Nanobody variants against the flagellar secretion chaperone FliS

The target is FliS from Heliobacteriaceae: MATAKPVSTYQTQQVLTRPKEELPLLLYGGAIRFINQSLQAIDKGDKQEAHNSNIRAQDIILELMSTLDMNMEISKSLYSLYEYIQHRLVQGNIAKDKVQLEEARGMLEEMRDTWAEAVKLARKERGVVNE

The starting nanobody, numbered sequentially along its chain: QVQLQESGGGLVQAGGSLRLSCAASGTTFRFAVMGWYRQAPGKEREFVATITIGGSATYADSVKGRFTISRDNAKNTVYLQMNSLKPEDTAVYYCAVLRNFLSTSVSSVTYWGQGTQVTVSS

A model of the two together, with the target as the first chain:
């Protein structure tokens, strides 16, 4: 019976096989989740948790900005969208304003869905070449 | 349902200027990316300009330096200032909302306006 690879090697292989193009999807999802937590905390009157969750969402937006190659034309548009989302999160956190948080969440959901479709199409083109 | 209404089209002499406006109605949400497209008779609809809610603008090469896109987020309105107009700019101009922020292609557009005619005479 063949010896299985060590668990650490198997986990490393799983991480190394995850495409870089999926990183924005993970970050969009994380930001959306923290915005939802902040909205729920506002509903409960828990201002500290609302703040803490909002800050975590803001940190993810900063990470998205840091991933941009500003030599690419599309990155200027993406940066401006992330900047706007960040502004909504900051203003909404100060005011505990659900409307601004919901606007930020809606934009991130749309960006996530758009990115997911782009990744799907890119993979289909690669798969069509080998069919 | 979202509706986009263009205004400001018309007849203008070559070298002249026009300013198009497009107001969105049927929603209180502000759109991430809005733009302008145009269709000349017998031609396919083509990209003219887009602008993000953050103010980043992108232009087709044929209009760079002559056209300026801008927006008023509070009014959910986008504008196209068209200067140094040429007969080749004659077209129906369509306001657009883009879902796909990664592309300016016609297939990226989610909502279209009804269009406003721009005619540039020699």
């Amino acid at each position: 019976m063949a010896t299985a690879k060590p668990v650490s090697t198997y986990q490393t292989q799983q991480v190394l096989t995850r495409p870089k193009e999926e990183l924005p999807l993970l970050l969009y999802g994380g930001a959306i989740r923290f915005i939802n937590q902040s909205l729920q905390a506002i509903d409960k009157g828990d201002k500290q948790e609302a703040h803490n969750s909002n800050i975590r969402a803001q940190d993810i937006i900063l990470e998205l900005m840091s991933t941009l190659d500003m030599n690419m034309e599309i990155s200027k548009s993406l940066y401006s969208l992330y900047e706007y989302i960040q502004h909504r999160l900051v203003q909404g956190n100060i005011a505990k304003d659900k409307v601004q948080l919901e606007e930020a969440r809606g934009m991130l959901e749309e960006m996530r869905d758009t990115w997911a479709e782009a990744v799907k199409l890119a993979r289909k083109e690669r798969g069509v070449v080998n069919e | 349902q979202v509706q986009l209404q263009e205004s400001g089209g018309g007849l203008v002499q070559a070298g002249g200027s026009l300013r198009l406006s497009c107001a969105a109605s049927g929603t209180t949400f502000r759109f991430a990316v809005m733009g302008w497209y145009r269709q000349a008779p017998g031609k396919e609809r083509e990209f003219v300009a887009t602008i993000t809610i953050g103010g980043s603008a992108t232009y087709a090469d044929s209009v760079k330096g002559r056209f300026t896109i801008s927006r008023d987020n509070a009014k959910n309105t986008v504008y196209l200032q068209m200067n140094s107009l040429k007969p080749e700019d004659t077209a129906v101009y369509y306001c657009a909302v883009l879902r796909n922020f990664l592309s300016t292609s016609v297939s990226s557009v989610t909502y279209w306006g009804q269009g406003t005619q721009v005619t540039v005479s020699s």

Every structure and binding outcome described here is computed, not measured.

The first variant makes two replacements in the binder's CDR3 loop, N100S and F101H. Asn100 rests on the target's Thr114, and Phe101 sits among its Leu78, Leu81, Met111, Thr114 and Trp115. Is the pair expected to enhance or reduce affinity?

Prediction: Reduce it, greatly. No reliable binding pose emerges. Polar histidine probably suits this hydrophobic pocket poorly, though either replacement could be responsible. The starting design remains the parent, the best design so far, on which each variant is built.

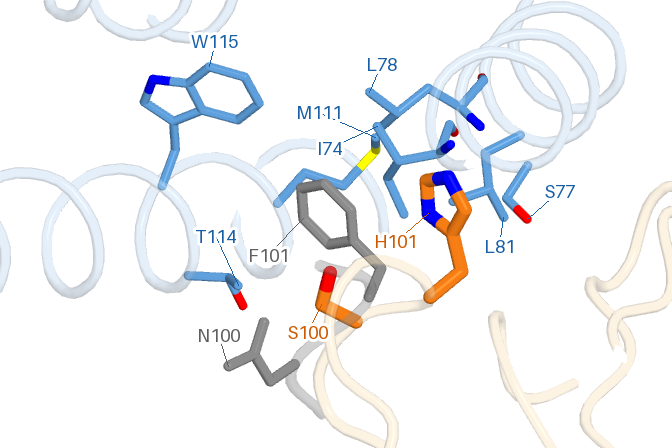
N100S and F101H laid onto the parent's pose near the target's Leu78, Met111 and Trp115, with old side chains gray, new ones orange and target residues blue. Throughout, dashed lines are the polar contacts of just the one model drawn; a bond that most other predictions lack is treated as absent in the text.

T52Y and S56D both lie in CDR2. Thr52 packs against the target's Ser77 and Leu81 and hydrogen-bonds to Ser80, while Ser56 grazes Lys76, Ser77 and Ser80. With these replacements, would the binder hold on more firmly?

Prediction: No, far less firmly. The variant has no dependable pose. Tyrosine may be too bulky for threonine's place, but the added charge could also matter.

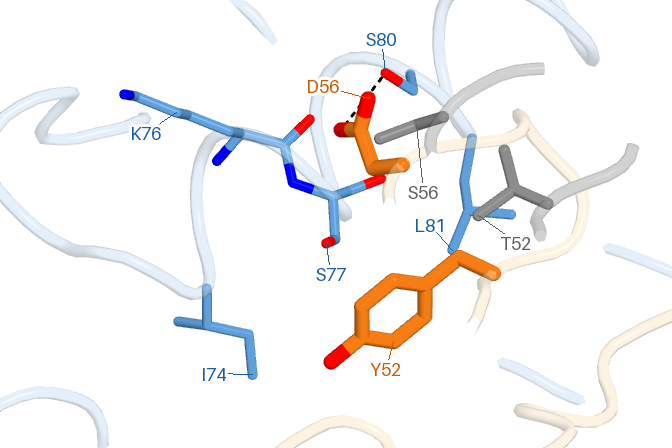
T52Y and S56D beside the target's Lys76, Ser77, Ser80 and Leu81.

A32I changes a CDR1 alanine that only brushes the target's Leu81 and Met107. It comes with L98S in CDR3, where leucine makes no lasting target contact. Would this variant bind more weakly than the parent, or more strongly?

Prediction: More strongly, most likely. Ile32 packs against the target's Leu81 and Glu110, while Ser98 stays out of contact. The binder's Arg30 now lies along the target's Gly106, Met107 and Glu110, although its Arg99 loses a backbone hydrogen bond to Thr114. Isoleucine plausibly fills a gap, but neither replacement is tested alone. Both are carried forward.

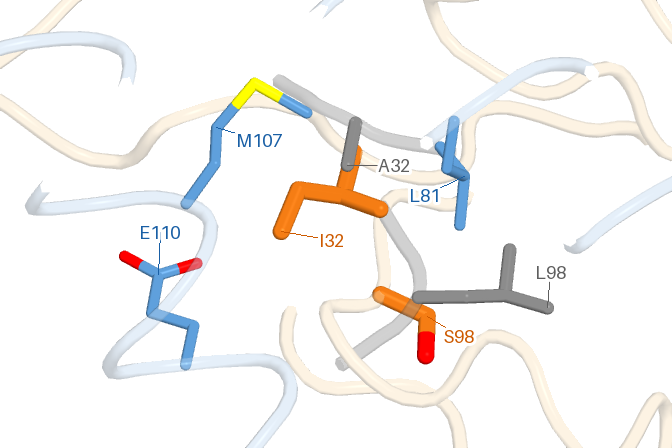
A32I and L98S, with the target's Leu81, Met107 and Glu110.

R30L replaces that CDR1 arginine, which also forms a salt bridge with the target's Glu110. Does this variant hold the target more tightly?

Prediction: Seemingly not; its grip loosens sharply. No convincing pose is found. Leucine offers hydrocarbon for packing but no charge, which is probably a drawback beside the target's glutamates.

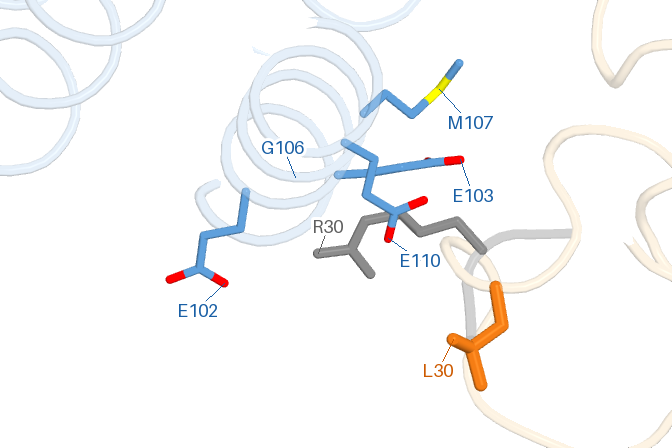
R30L laid onto the parent's pose near the target's Glu103, Gly106, Met107 and Glu110.

I32R puts arginine where the binder's isoleucine meets the target's Leu81 and Glu110. Is it likely to strengthen binding?

Prediction: No, it probably weakens it severely. The model cannot place this binder with confidence. Despite the nearby glutamate, a long, charged side chain seems ill suited to the space beside Leu81.

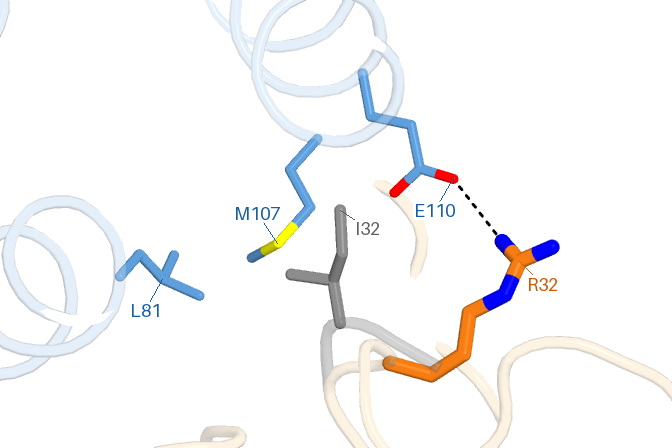
I32R near the target's Leu81, Met107 and Glu110.

F101L exchanges the binder's aromatic ring in the pocket between the target's Leu78, Leu81, Met111, Thr114 and Trp115 for a branched side chain. Does it help, hurt or make no difference?

Prediction: It hurts badly. There is no trustworthy pose. Leucine is also hydrophobic, so the pocket appears to need the size and flat shape of phenylalanine as well.

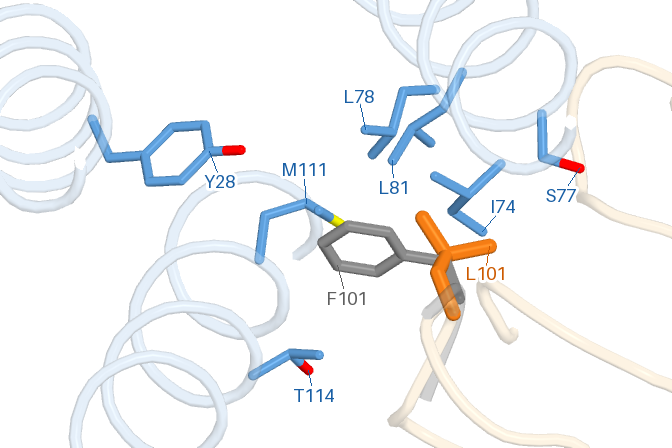
F101L among the target's Tyr28, Leu78, Leu81 and Met111.

S56A removes the hydroxyl from the CDR2 serine that skims the target's Lys76, Ser77 and Ser80. Is it expected to enhance or reduce affinity?

Prediction: Enhance it. Ala56 makes the same light contacts, so they do not explain the gain. Perhaps a hydroxyl with no good partner is costly to strip of water. S56A joins the parent.

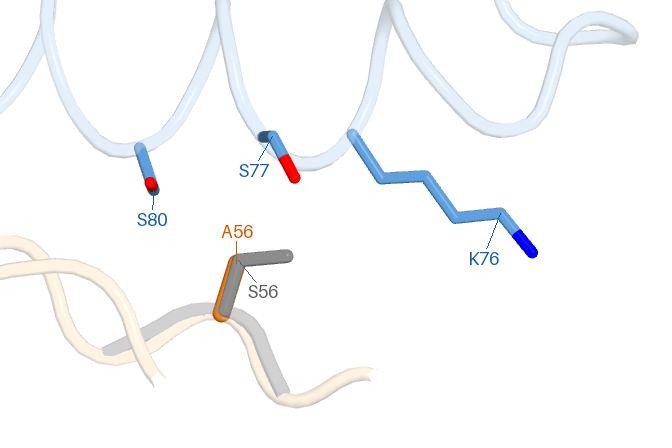
S56A beside the target's Lys76, Ser77 and Ser80.

R30K substitutes lysine for the binder's arginine, which lies on the target's Gly106 and Met107 and pairs with Glu110. Would the binder now hold on more firmly?

Prediction: No, about as firmly as before. Lys30 gives up those contacts and rests on the target's Glu103 instead. Taken with R30L, this suggests that positive charge near the acidic patch matters more than one particular salt bridge. The parent keeps Arg30.

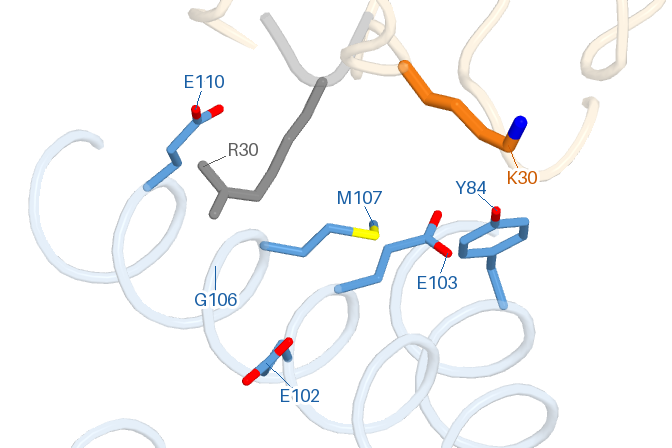
R30K near the target's Glu103, Gly106, Met107 and Glu110.

T110D introduces a negative charge in the binder's CDR3, at a threonine with no persistent target contact. Would the variant bind more weakly or more strongly?

Prediction: More strongly, most likely. Asp110 makes no lasting contact either, and the binder's Arg99 loses a salt bridge it had in the parent with the target's Glu110. The contacts leave the gain unexplained, though an effect on loop shape is possible. T110D is carried forward.

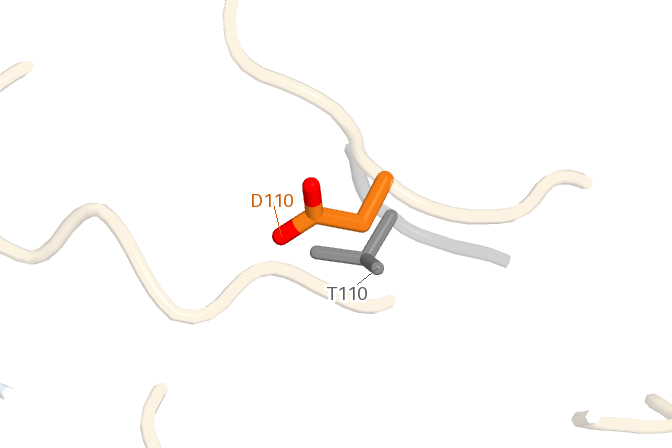
T110D, with no target residue close enough to be drawn.

I53F enlarges a CDR2 residue that packs against the target's Tyr84 and Met107. Does this variant grip more tightly?

Prediction: Seemingly not; its hold is much looser. No credible pose is obtained. A ring could in principle stack on tyrosine, but this space probably fits a more compact side chain.

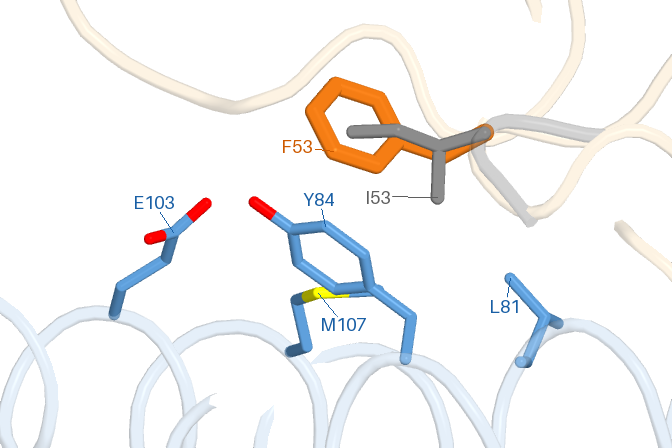
I53F near the target's Leu81, Tyr84 and Met107.

Another variant combines I53F with R30Q. In the parent, Ile53 touches the target's Tyr84 and Met107, and Arg30 touches Gly106, Met107 and Glu110. Is the combination likely to strengthen binding?

Prediction: No, it probably weakens it greatly. The pose is again uncertain. Since I53F alone is enough for such a loss, this says little about uncharged glutamine at position 30.

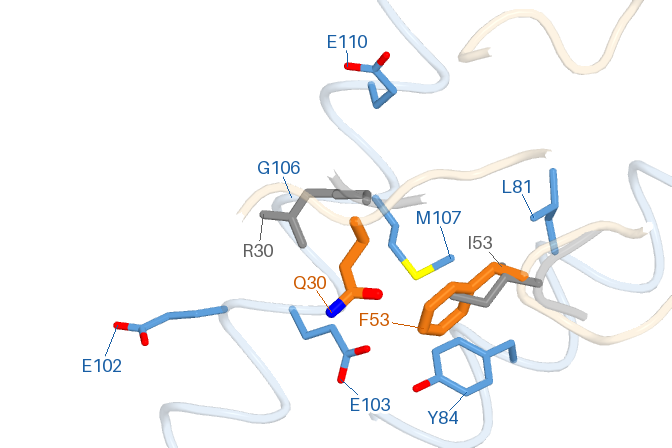
R30Q and I53F near the target's Tyr84, Met107 and Glu110.

G54A adds a methyl group to a CDR2 glycine that lightly meets the target's Ser80, Leu81 and Tyr84. With it, F101Y adds a hydroxyl to the ring in the pocket by the target's Met111 and Trp115. Does the pair help, hurt or make no difference?

Prediction: It hurts considerably. Ala54 packs on all three neighbors, Ala56 settles against the target's Ser77, and Tyr101 keeps the pocket contacts while hydrogen-bonding to the Met111 backbone. However, the binder's Arg30 stops packing on Gly106, Met107 and Glu110. The added bulk may shift the binder, though neither replacement can be singled out.

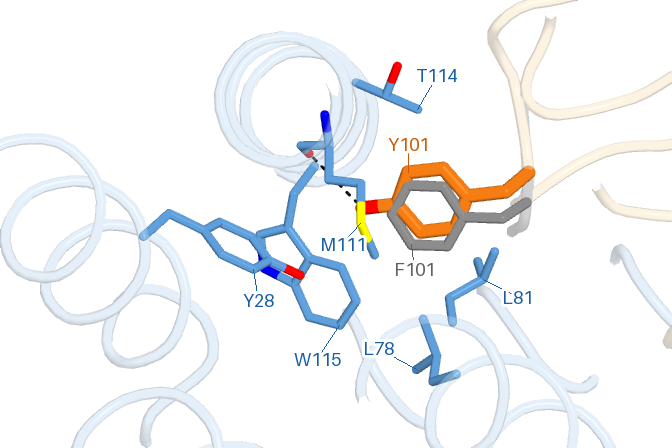
F101Y among the target's Tyr28, Leu78, Met111 and Trp115.

G54L places leucine at that same binder glycine, just off the target's Ser80, Leu81 and Tyr84. Is it expected to enhance or reduce affinity?

Prediction: Reduce it, by a wide margin. No reliable pose results. There may be little room for a side chain here, or the loop may need a backbone shape that favors glycine.

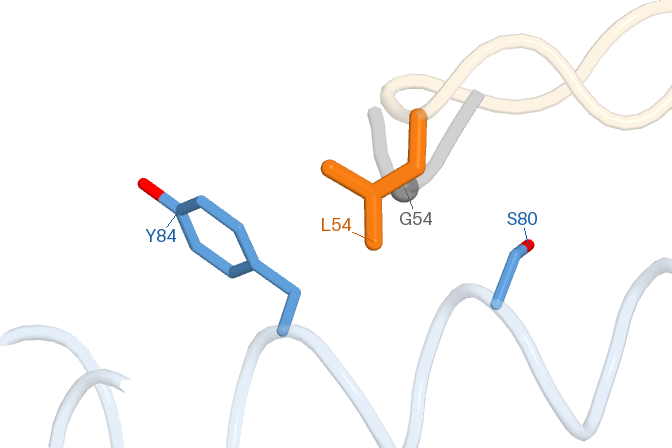
G54L beside the target's Ser80 and Tyr84.

T52I keeps the branching of the binder's threonine but removes its hydroxyl. In the parent, Thr52 touches the target's Ser77 and Leu81 and hydrogen-bonds to Ser80. Would the binder hold on more firmly?

Prediction: No, much less firmly. Ile52 keeps the packing but loses the hydrogen bond, and the backbone of the binder's Gly54, Gly55 and Ala56 bonds to Ser80 instead. Meanwhile, its Arg30 loses packing on the target's Gly106 and Met107, and its Ile53 leaves Met107. Threonine's small size and hydroxyl probably help seat the loop.

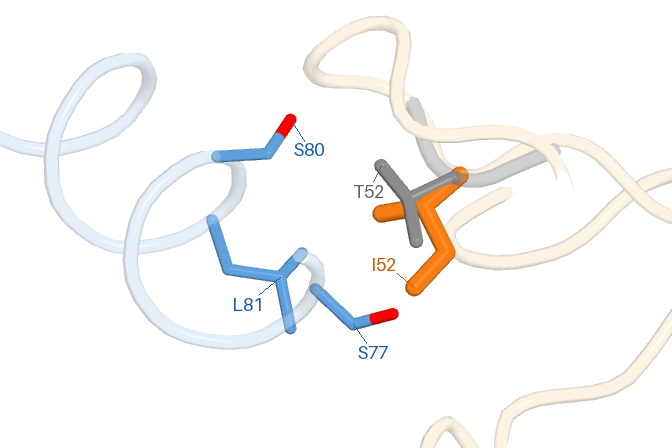
T52I beside the target's Ser77, Ser80 and Leu81.

L102Y alters a CDR3 leucine that packs on the target's Ile74, Thr114 and Trp115 and makes a backbone hydrogen bond to Thr12. Would this variant bind more weakly or more strongly?

Prediction: Far more weakly, most likely. Tyr102 retains the packing and reaches the target's Ala118, but the bond to Thr12 disappears, as does the packing of the binder's Arg30. The larger ring may displace the binder, costing more than the new contact gains.

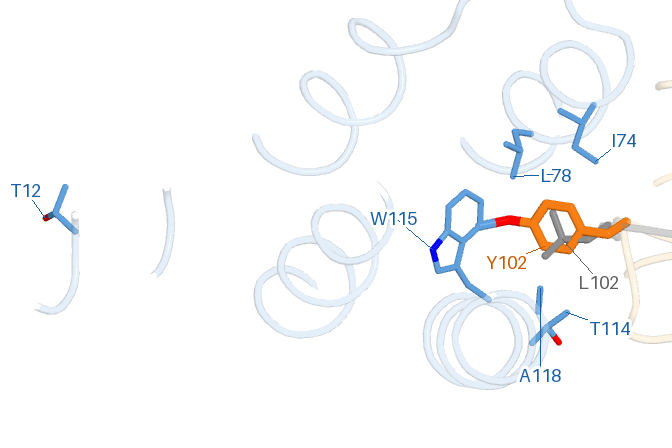
L102Y near the target's Thr12, Ile74, Trp115 and Ala118.

I32V shortens the binder's side chain against the target's Leu81 and Glu110, while F101W enlarges its ring in the pocket by Leu78, Met111 and Trp115. Does this variant hold on more tightly?

Prediction: Seemingly not; its grip slackens greatly. No dependable pose is found. Tryptophan may overfill the pocket, valine may leave a gap, or both.

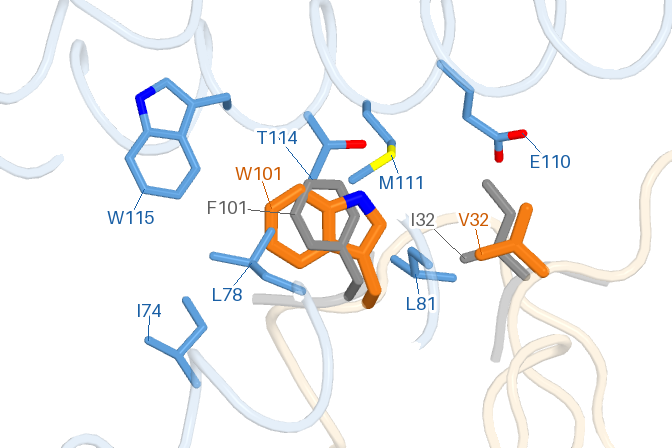
I32V and F101W near the target's Leu81, Glu110, Met111 and Trp115.

The best design carries A32I, S56A, L98S and T110D. It has a confidently modelled interface and is predicted to bind far better than the starting nanobody.

Its sequence is: QVQLQESGGGLVQAGGSLRLSCAASGTTFRFIVMGWYRQAPGKEREFVATITIGGAATYADSVKGRFTISRDNAKNTVYLQMNSLKPEDTAVYYCAVSRNFLSTSVSSVDYWGQGTQVTVSS

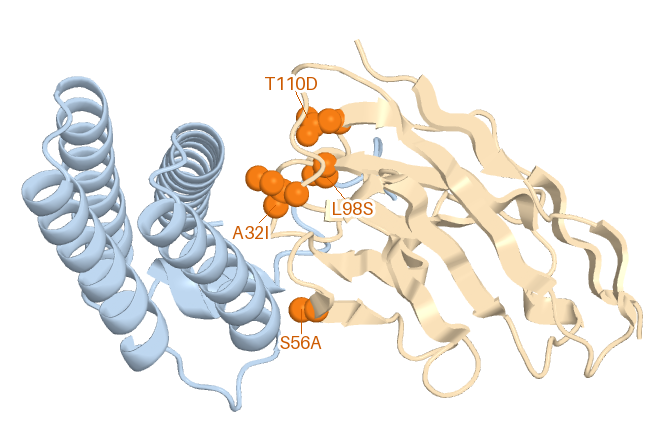
The final complex, with the target pale blue, the binder pale orange and side chains that differ from the start as orange spheres.

Against this helical face of FliS, the predictions favor a binder with Phe101 in the hydrophobic pocket and Leu102 beside it on the target's Trp115. In CDR1, they favor Ile32 against the target's Leu81 and a positive residue, arginine or lysine, at position 30 near its glutamates. In CDR2, they favor Thr52 hydrogen-bonded to the target's Ser80, compact Ile53 against its Tyr84 and Met107, glycine at 54 and alanine at 56. The binder's Asp110 is favored without steady target contact, and Ser98 is supported only together with Ile32.

The predictions argue against added bulk at binder positions 52, 53, 54 and 102, arginine at 32 and loss of the charge at 30. No variant that replaces Phe101 comes close to its parent. A new local contact is also not enough, since several variants gain one while loosening the packing of Arg30, and are predicted to bind much worse.